Designing a minibinder against a Gracilimonas ECF-type sigma factor

A tyrosine projected from one helix of the target, an ECF-type sigma factor from Gracilimonas, and the turn of a 69-residue, two-helix minibinder gathered around its ring. The structures and binding effects described here were all computed, and none was measured.

Target sequence: MKGEVTELLLDWKAGDQKASEAIFPLVYARLKEIAHAHIIRERNDLTFQKTDLVHEVFLKMIDQTRIEASDRNHFYSIASRCMRQILVDYARKKNSKKRGSGQKAVTLDENLAGESASPTDIIRIDEALDKLAGLDERMSKVTELHFFGGLSIPETADVLGVSTSTIDREWKKAKLWLYQFISEQKE

Starting binder sequence: ERERERERERERERERRQLLSQAESLQKGFQRWLPWIYEIDGEPDPDHVEALRDLIDFLQEVIDAARAA

Here is the predicted structure of the unmutated complex.
């Protein structure tokens, strides 16, 4: 199983241009296989939660990628959204148990290890991104790819098919908008 | 013919480098969120951890293959 992606990349290296254009749909197929394995294992174990986060995330990923993806935008966008959903579901679970925590200030910086967002901040960012998607879809996608997915600004620009300078400006606007949105909900 | 072959070869190399860079960044991003889950919940749900590790491992396969090419 570990060699399947390697074989696809070797076909790409061998110079088949159609293989190079198909690499991301095959990565989607691999993700679907992983999701199916998790679903089958849960059913055969007959154990526990029909609604657990892992199951829902993989089902949502399968449902949203059922159509054939043809470029990097779909794969990295779906993976970043998957990460966002995992974090939000975990934040809601933790926030429900704690009932409001005195948490660190929201940061949208790339320095995540020592400046982790609180569960409340993650939920607020998710709500803000839902609203932002209705106002400016690209700014919402930039935030999802960069903040949740961890792609750099140049990498995000490549995924979205626009210039680095455009994405840099949009990320700065998105940070300001998110900060203002989240700050207005604080007391 | 040779020029078009060289052009295709340069294009494939560029795409490989982009794939490697993006896969590495995505993997690092996911790896940074693991400590967050443990910080929030000292005994996190193993299914969430397994899903994150499966995604990280899958990205490692992509990275390894891109480096070997």
């Amino acid at each position: 199983m570990k060699g399947e992606v390697t074989e696809l990349l070797l076909d790409w290296k061998a110079g088949d241009q159609k293989a190079s254009e198909a690499i991301f749909p095959l990565v989607y197929a691999r993700l679907k296989e992983i999701a199916h394995a998790h679903i089958i294992r849960e059913r055969n174990d007959l154990t526990f939660q029909k609604t657990d986060l892992v199951h829902e995330v993989f089902l949502k990923m399968i449902d949203q990628t059922r159509i054939e993806a043809s470029d990097r935008n779909h794969f990295y966008s779906i993976a970043s959204r998957c990460m966002r959903q995992i974090l939000v579901d975990y934040a809601r679970k933790k926030n429900s148990k704690k009932r409001g925590s005195g948490q660190k200030a929201v940061t949208l910086d790339e320095n995540l290890a020592g400046e982790s967002a609180s569960p409340t901040d993650i939920i607020r960012i998710d709500e803000a991104l839902d609203k932002l998607a209705g106002l400016d879809e690209r700014m919402s996608k930039v935030t999802e790819l960069h903040f949740f997915g961890g792609l750099s600004i140049p990498e995000t620009a490549d995924v979205l098919g626009v210039s680095t300078s455009t994405i840099d400006r949009e990320w700065k606007k998105a940070k300001l908008w998110l900060y203002q949105f989240i700050s207005e909900q604080k007391e | 013919e040779r020029e078009r072959e060289r052009e295709r070869e340069r294009e494939r190399e560029r795409e490989r480098r982009q794939l490697l860079s993006q896969a590495e960044s995505l993997q690092k991003g996911f790896q940074r969120w693991l400590p967050w889950i443990y910080e929030i919940d000292g005994e996190p749900d193993p299914d969430h951890v397994e899903a994150l590790r499966d995604l990280i491992d899958f990205l490692q396969e992509v990275i390894d293959a891109a480096r070997a090419a």

That tyrosine, target Tyr90, lay beside a nonpolar stretch that included Ala79, Met83, Ile86 and Leu87. The binder covered this stretch with Phe30, Trp33 and Trp36 from its first helix and Leu52 from its second. Each mutant was made from the working design, the best sequence so far, and its mutations were carried forward only if predicted binding improved.

(1) When p.Phe30Tyr/p.Pro44Met/p.Leu52Met/p.Glu61Gln was assessed, the binder was predicted to fall far short of the working design. Binder Phe30 and Leu52 had shared target Met83, while Pro44 had rested on target Tyr90 and Glu61 on target Lys2. The mutant could not be placed reliably. A hydroxyl at position 30 may have suited the nonpolar surface poorly, but no single mutation could be blamed.

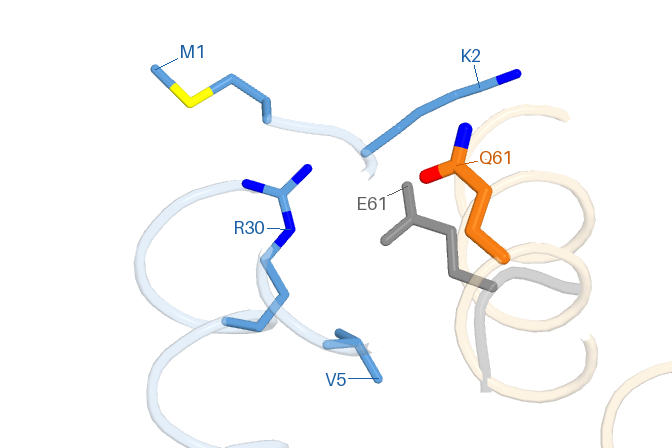
The p.Glu61Gln mutation overlaid on the earlier pose near target Lys2, Val5 and Arg30, with the old side chain gray, the new one orange and target residues blue. Here and below, any dashes link polar atoms that lie close in one sampled model; the description keeps to bonds found in a majority of the models.

(2) With p.Ser21Tyr/p.Gln22Asp/p.Gly29Thr/p.His48Leu in place, predicted binding was far weaker than for the working design. Binder Ser21 and Gln22 had hydrogen-bonded to target Glu155 and Asp158, Gly29 had grazed the target's Gly149 loop, and His48 had met target Tyr90. No dependable pose emerged. Repulsion between the new aspartate and the acidic patch was one of several possible causes.

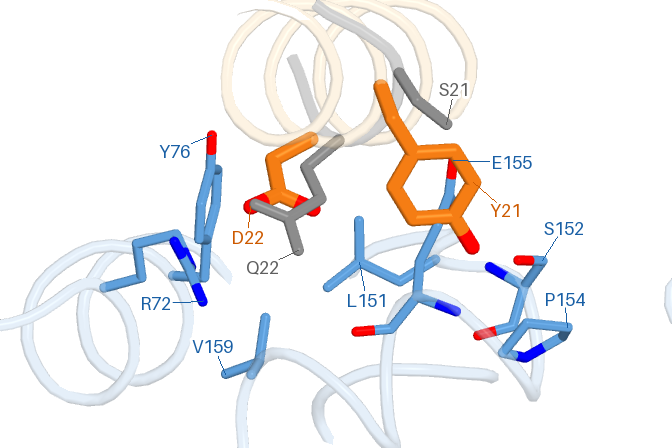
The p.Ser21Tyr/p.Gln22Asp mutations overlaid on the earlier pose near target Arg72, Tyr76 and Glu155.

(3) The p.His48Asp mutant was expected to bind less avidly than the working design. Binder His48 had lain against target Tyr90, whereas the aspartate's placement was uncertain. A short carboxylate was probably a poor substitute for a ring beside this aromatic surface.

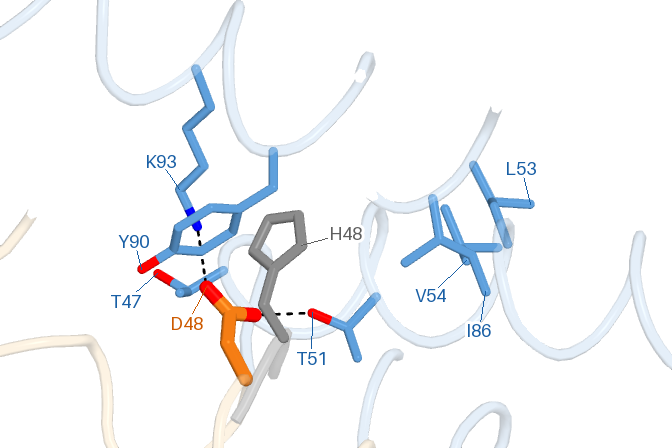
The p.His48Asp mutation with target Ile86, Tyr90 and Lys93.

(4) On assessment, p.Arg16Met was predicted to underperform the working design. In the first helix, Arg16 had only brushed target Lys13, while methionine reached target Leu9 and Trp12. Elsewhere, binder Phe58 lost target Val5. The added nonpolar contacts looked favorable, so the local changes did not explain the decline.

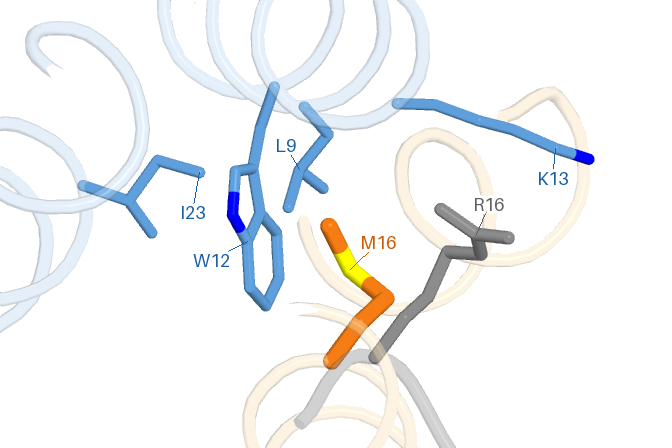
The p.Arg16Met mutation with target Leu9, Trp12 and Lys13.

(5) With p.Phe58Tyr, computed binding was far weaker than for the working design. Binder Phe58, in the second helix, had nestled among target Val5, Val27, Arg30 and Phe75, and the mutant had no convincing fit. Burying a hydroxyl without a hydrogen-bond partner is costly, which may have been the difficulty in this largely nonpolar pocket.

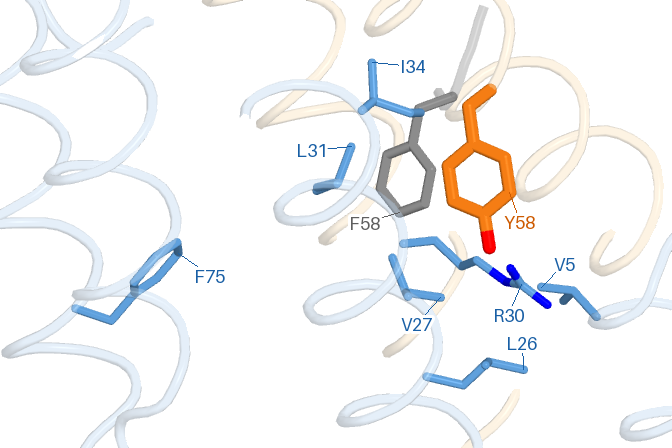
The p.Phe58Tyr mutation with target Val5, Val27, Arg30 and Phe75.

(6) The p.Leu26Tyr mutant was predicted to bind much less avidly than the working design. Leu26, in the first helix, had fitted between target Tyr76 and Gly149. The mutant's position was unresolved, but a large, rigid ring plausibly crowded that space.

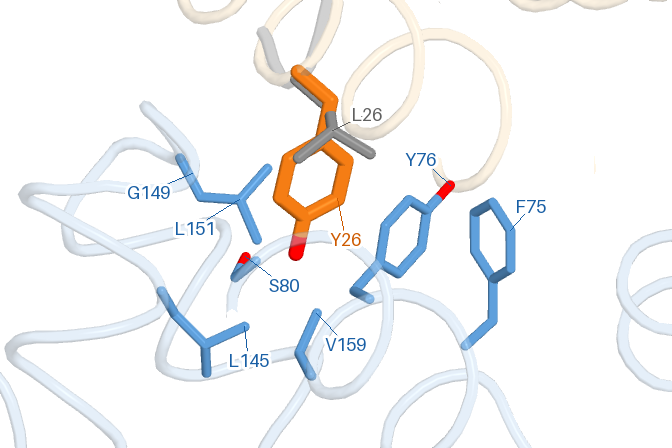
The p.Leu26Tyr mutation overlaid on the earlier pose near target Tyr76, Gly149 and Leu151.

(7) When p.Leu26Met was assessed, the binder was predicted to outperform the working design by a wide margin. Methionine kept leucine's contacts with target Tyr76 and Gly149 and added Leu151. The pose shifted, bringing a salt bridge from binder Glu15 to target Arg66 and hydrogen bonds to target Arg72 and Tyr76, although binder Asp41 and Phe58 lost some packing. A flexible, unbranched nonpolar chain apparently fitted this space better. The mutant became the working design.

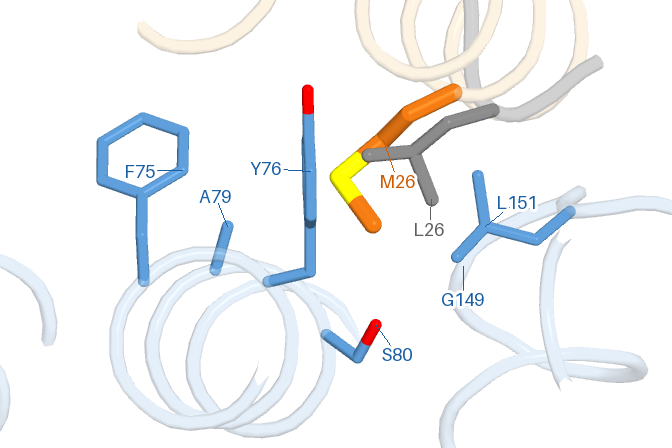
The p.Leu26Met mutation with target Tyr76, Gly149 and Leu151.

(8) With p.Gln18Leu in place, modelled binding was about the same as for the working design. In the shifted pose, binder Gln18 had only skimmed target Arg72 and Asp158, and leucine found no lasting partner. There seemed to be little to lose here, and glutamine stayed.

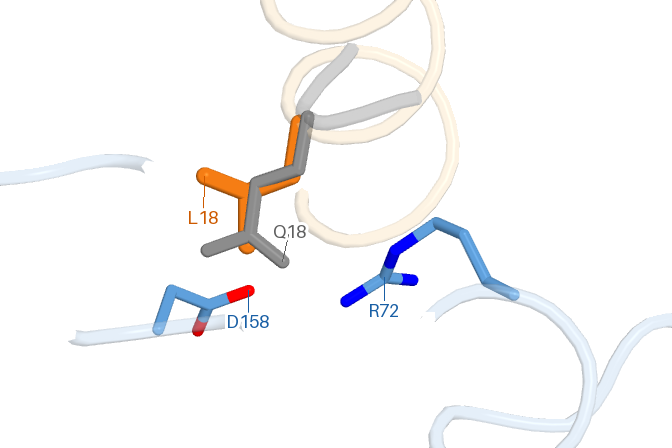
The p.Gln18Leu mutation with target Arg72 and Asp158.

(9) The p.Trp33Gln mutant was expected to bind far less avidly than the working design. Binder Trp33 had filled a pocket lined by target Met83, Leu87, Ile122, Phe147 and Phe148, and had hydrogen-bonded to the Phe148 backbone. No trustworthy pose was found with glutamine, which can donate a hydrogen bond but presumably could not replace the indole's broad nonpolar face.

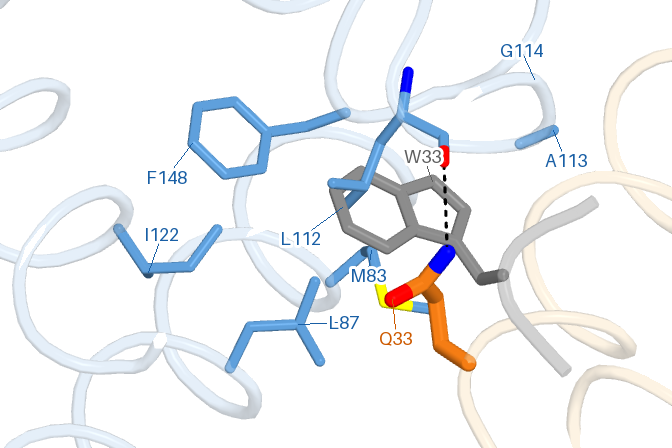
The p.Trp33Gln mutation with target Met83, Leu87, Ile122 and Phe148.

(10) On assessment, p.Asp45Glu was predicted to perform like the working design. The longer side chain, in the binder's connecting loop, preserved a salt bridge to target Lys93 and added packing against that lysine and Tyr90. These contacts brought no evident benefit, and aspartate was retained.

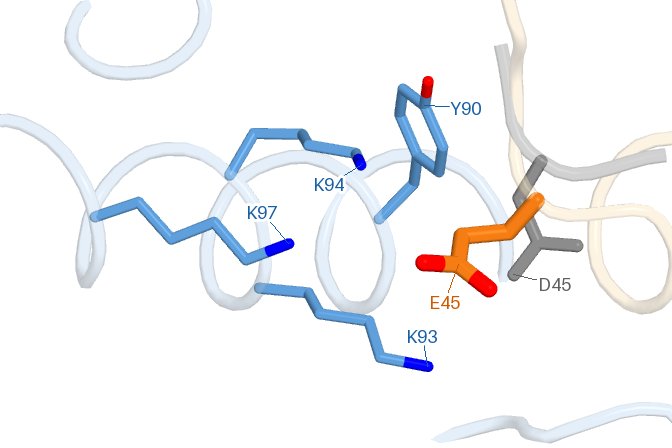
The p.Asp45Glu mutation with target Tyr90 and Lys93.

(11) With p.Glu11Ala/p.Leu19Lys/p.Ser25Leu/p.Arg32Tyr, predicted binding was far weaker than for the working design. Along the first helix, Glu11 had paired with target Arg66, Leu19 had leaned on target Arg72 and Tyr76, Ser25 had hydrogen-bonded to target Glu155, and Arg32 had made only glancing contact. The new arrangement was uncertain. A lysine beside Arg72, or loss of the serine's hydrogen bond, could have contributed.

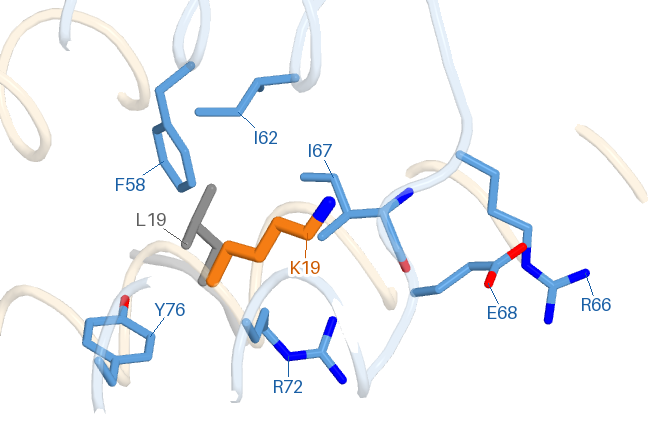
The p.Leu19Lys mutation overlaid on the earlier pose near target Arg66, Arg72 and Tyr76.

(12) The p.Glu11Ala mutant was expected to bind about as well as the working design. Alanine made no persistent contact, and target Arg66 lost its salt bridges to both Glu11 and Glu15 of the binder. Those bridges therefore seemed dispensable, suggesting that the previous mutant's decline involved its other mutations. The working design was unchanged.

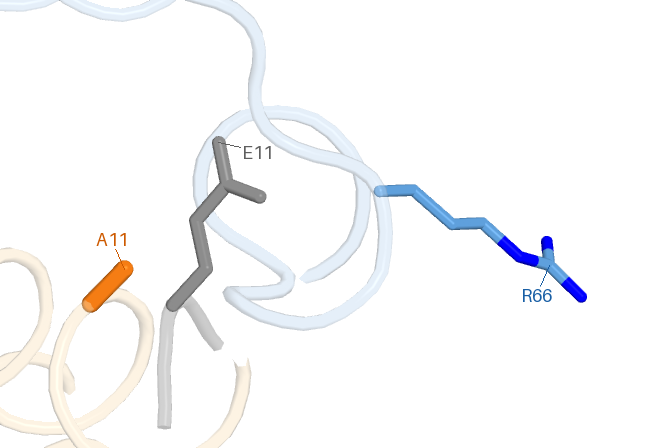
The p.Glu11Ala mutation with target Arg66.

(13) When p.His48Tyr was assessed, the binder was predicted to outperform the working design. Near the start of the second helix, histidine had touched target Tyr90 and hydrogen-bonded to its backbone and to Asp89. Tyrosine gave up the backbone bond, kept the other, and extended its packing to target Ile39, Asp89 and Lys93. Given the earlier result with aspartate, the site appeared to favor a large ring with a polar tip. The mutation was carried forward.

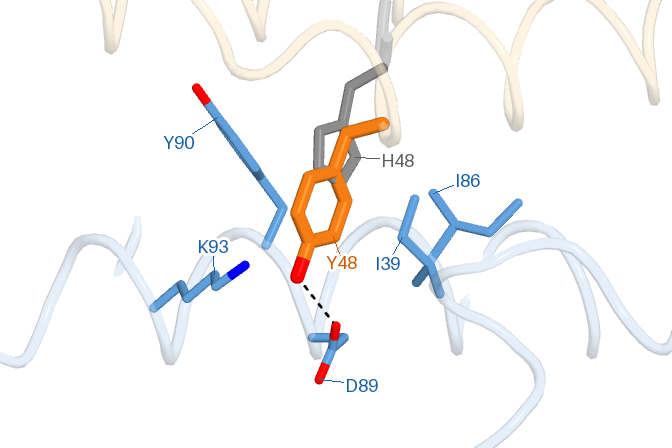
The p.His48Tyr mutation with target Ile39, Asp89, Tyr90 and Lys93.

(14) With p.Met26His in place, computed binding was far weaker than for the working design. Histidine retained methionine's contacts with target Tyr76, Gly149 and Leu151, adding Ser80 and a hydrogen bond to the Gly149 backbone, while some packing changed at binder Ile40 and Phe58. The contacts did not account for so large a decline. As with tyrosine, a rigid, partly polar ring may have been ill suited to this space.

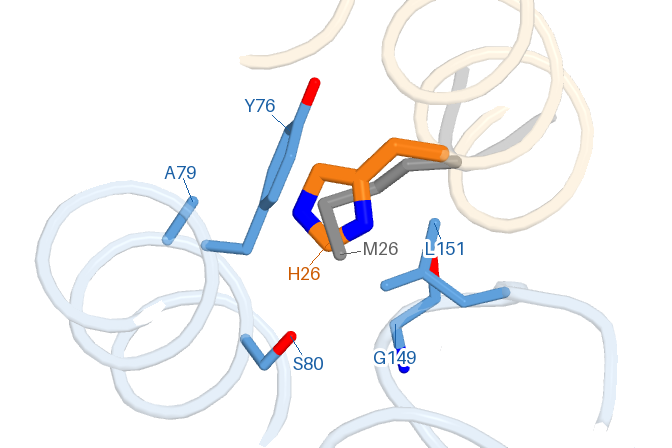
The p.Met26His mutation with target Tyr76, Ser80, Gly149 and Leu151.

(15) The p.Asp54Lys mutant was predicted to bind about as avidly as the working design. Binder Asp54 had scarcely reached target Arg30 and Ile34, whereas lysine lay against Ile34. This second-helix position seemed to tolerate either charge, and the mutant was not adopted.

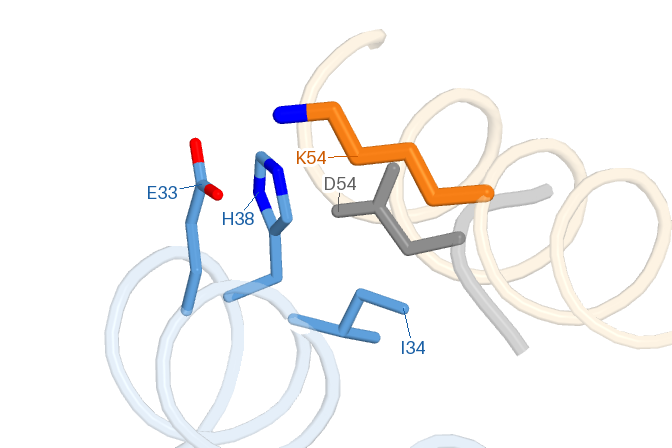
The p.Asp54Lys mutation with target Glu33, Ile34 and His38.

(16) On assessment, p.Ser21Thr/p.Phe30Trp/p.Leu52His/p.Ala68Val was predicted to perform far below the working design. Binder Phe30 and Leu52 had covered target Ala79, Met83 and Ile86, Ser21 had bonded to target Glu155, and Ala68 had sat at the interface's edge. The mutant gave no reliable pose. Extra bulk and polarity over the nonpolar stretch were plausible causes, though neither was tested alone.

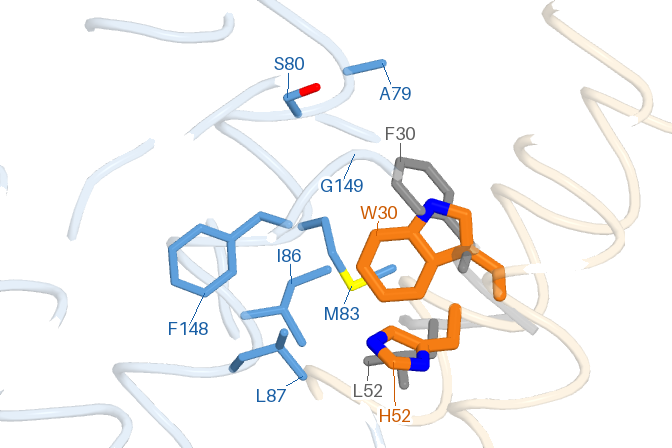
The p.Phe30Trp/p.Leu52His mutations overlaid on the earlier pose near target Ala79, Met83 and Ile86.

(17) With p.Pro35Gln/p.Ala51Pro/p.Asp54Lys/p.Phe58Leu, predicted binding was stronger than for the working design. Binder position 35 had no stable target contact before or after, Pro51 kept alanine's contact with target Ile86, and Lys54 again met target Ile34. Binder Leu58 retained target Leu31 and Phe75 but exchanged its other partners for Val27 and Arg30. Removing a proline may have steadied the first helix, or leucine may have fitted the pocket better. Only p.Asp54Lys had been tried alone, without clear effect, so credit could not be assigned. All four mutations were kept.

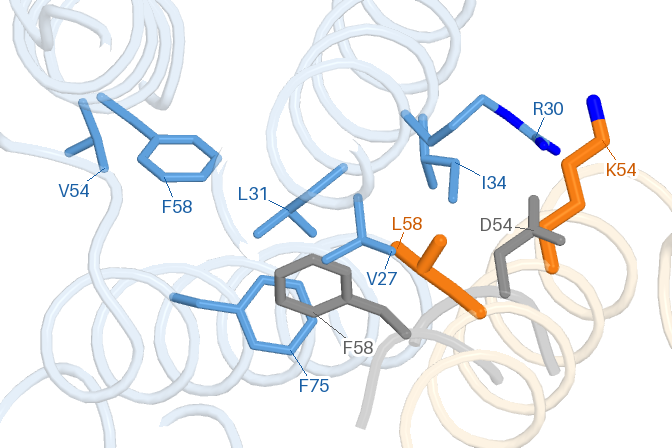
The p.Asp54Lys/p.Phe58Leu mutations with target Val27, Arg30, Leu31, Ile34 and Phe75.

(18) The p.Arg8Phe/p.Gln18Asn/p.Leu19Ala/p.Met26Arg mutant was expected to bind far less avidly than the working design. Binder Arg8 had lacked a regular partner, Gln18 and Leu19 had both engaged target Arg72, and Met26 had lodged among target Tyr76, Ala79, Gly149 and Leu151. The mutant's placement was doubtful. Burying a charge at position 26 was a possible cause, inseparable from the other changes.

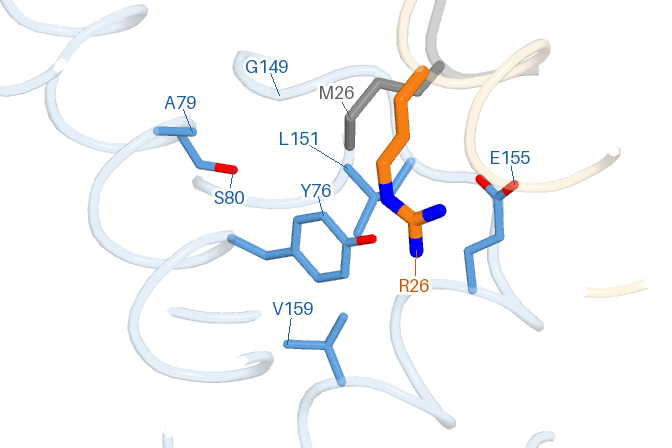
The p.Met26Arg mutation overlaid on the earlier pose near target Tyr76, Ala79, Gly149 and Leu151.

Mutant 17 was the best design overall, carrying p.Leu26Met/p.Pro35Gln/p.His48Tyr/p.Ala51Pro/p.Asp54Lys/p.Phe58Leu. Its interface was modelled with confidence, and its predicted binding far exceeded that of the starting binder.

Final binder sequence: ERERERERERERERERRQLLSQAESMQKGFQRWLQWIYEIDGEPDPDYVEPLRKLIDLLQEVIDAARAA

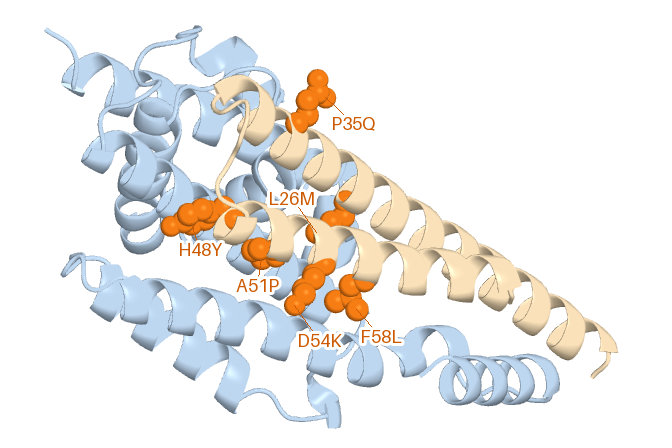
The final complex, with the target pale blue, the binder pale orange and side chains that differ from the start as orange spheres.

The predictions favored a nonpolar binding face with polar edges. Single mutations gave the clearest support for flexible methionine at binder position 26, between target Tyr76 and Leu151, for tryptophan at 33, in the pocket beside target Phe148, and for tyrosine at 48, against target Tyr90. Position 58 accepted the wholly nonpolar phenylalanine or leucine. Less direct evidence, from contacts or combined mutations, supported keeping binder Phe30, Trp36 and Leu52 over the nonpolar stretch, and Ser21, Gln22 and Ser25 as hydrogen-bond partners for target Glu155 and Asp158. The changes to avoid, on these predictions, were polar rings at 26, glutamine at 33, aspartate at 48, tyrosine at 58 and methionine at 16.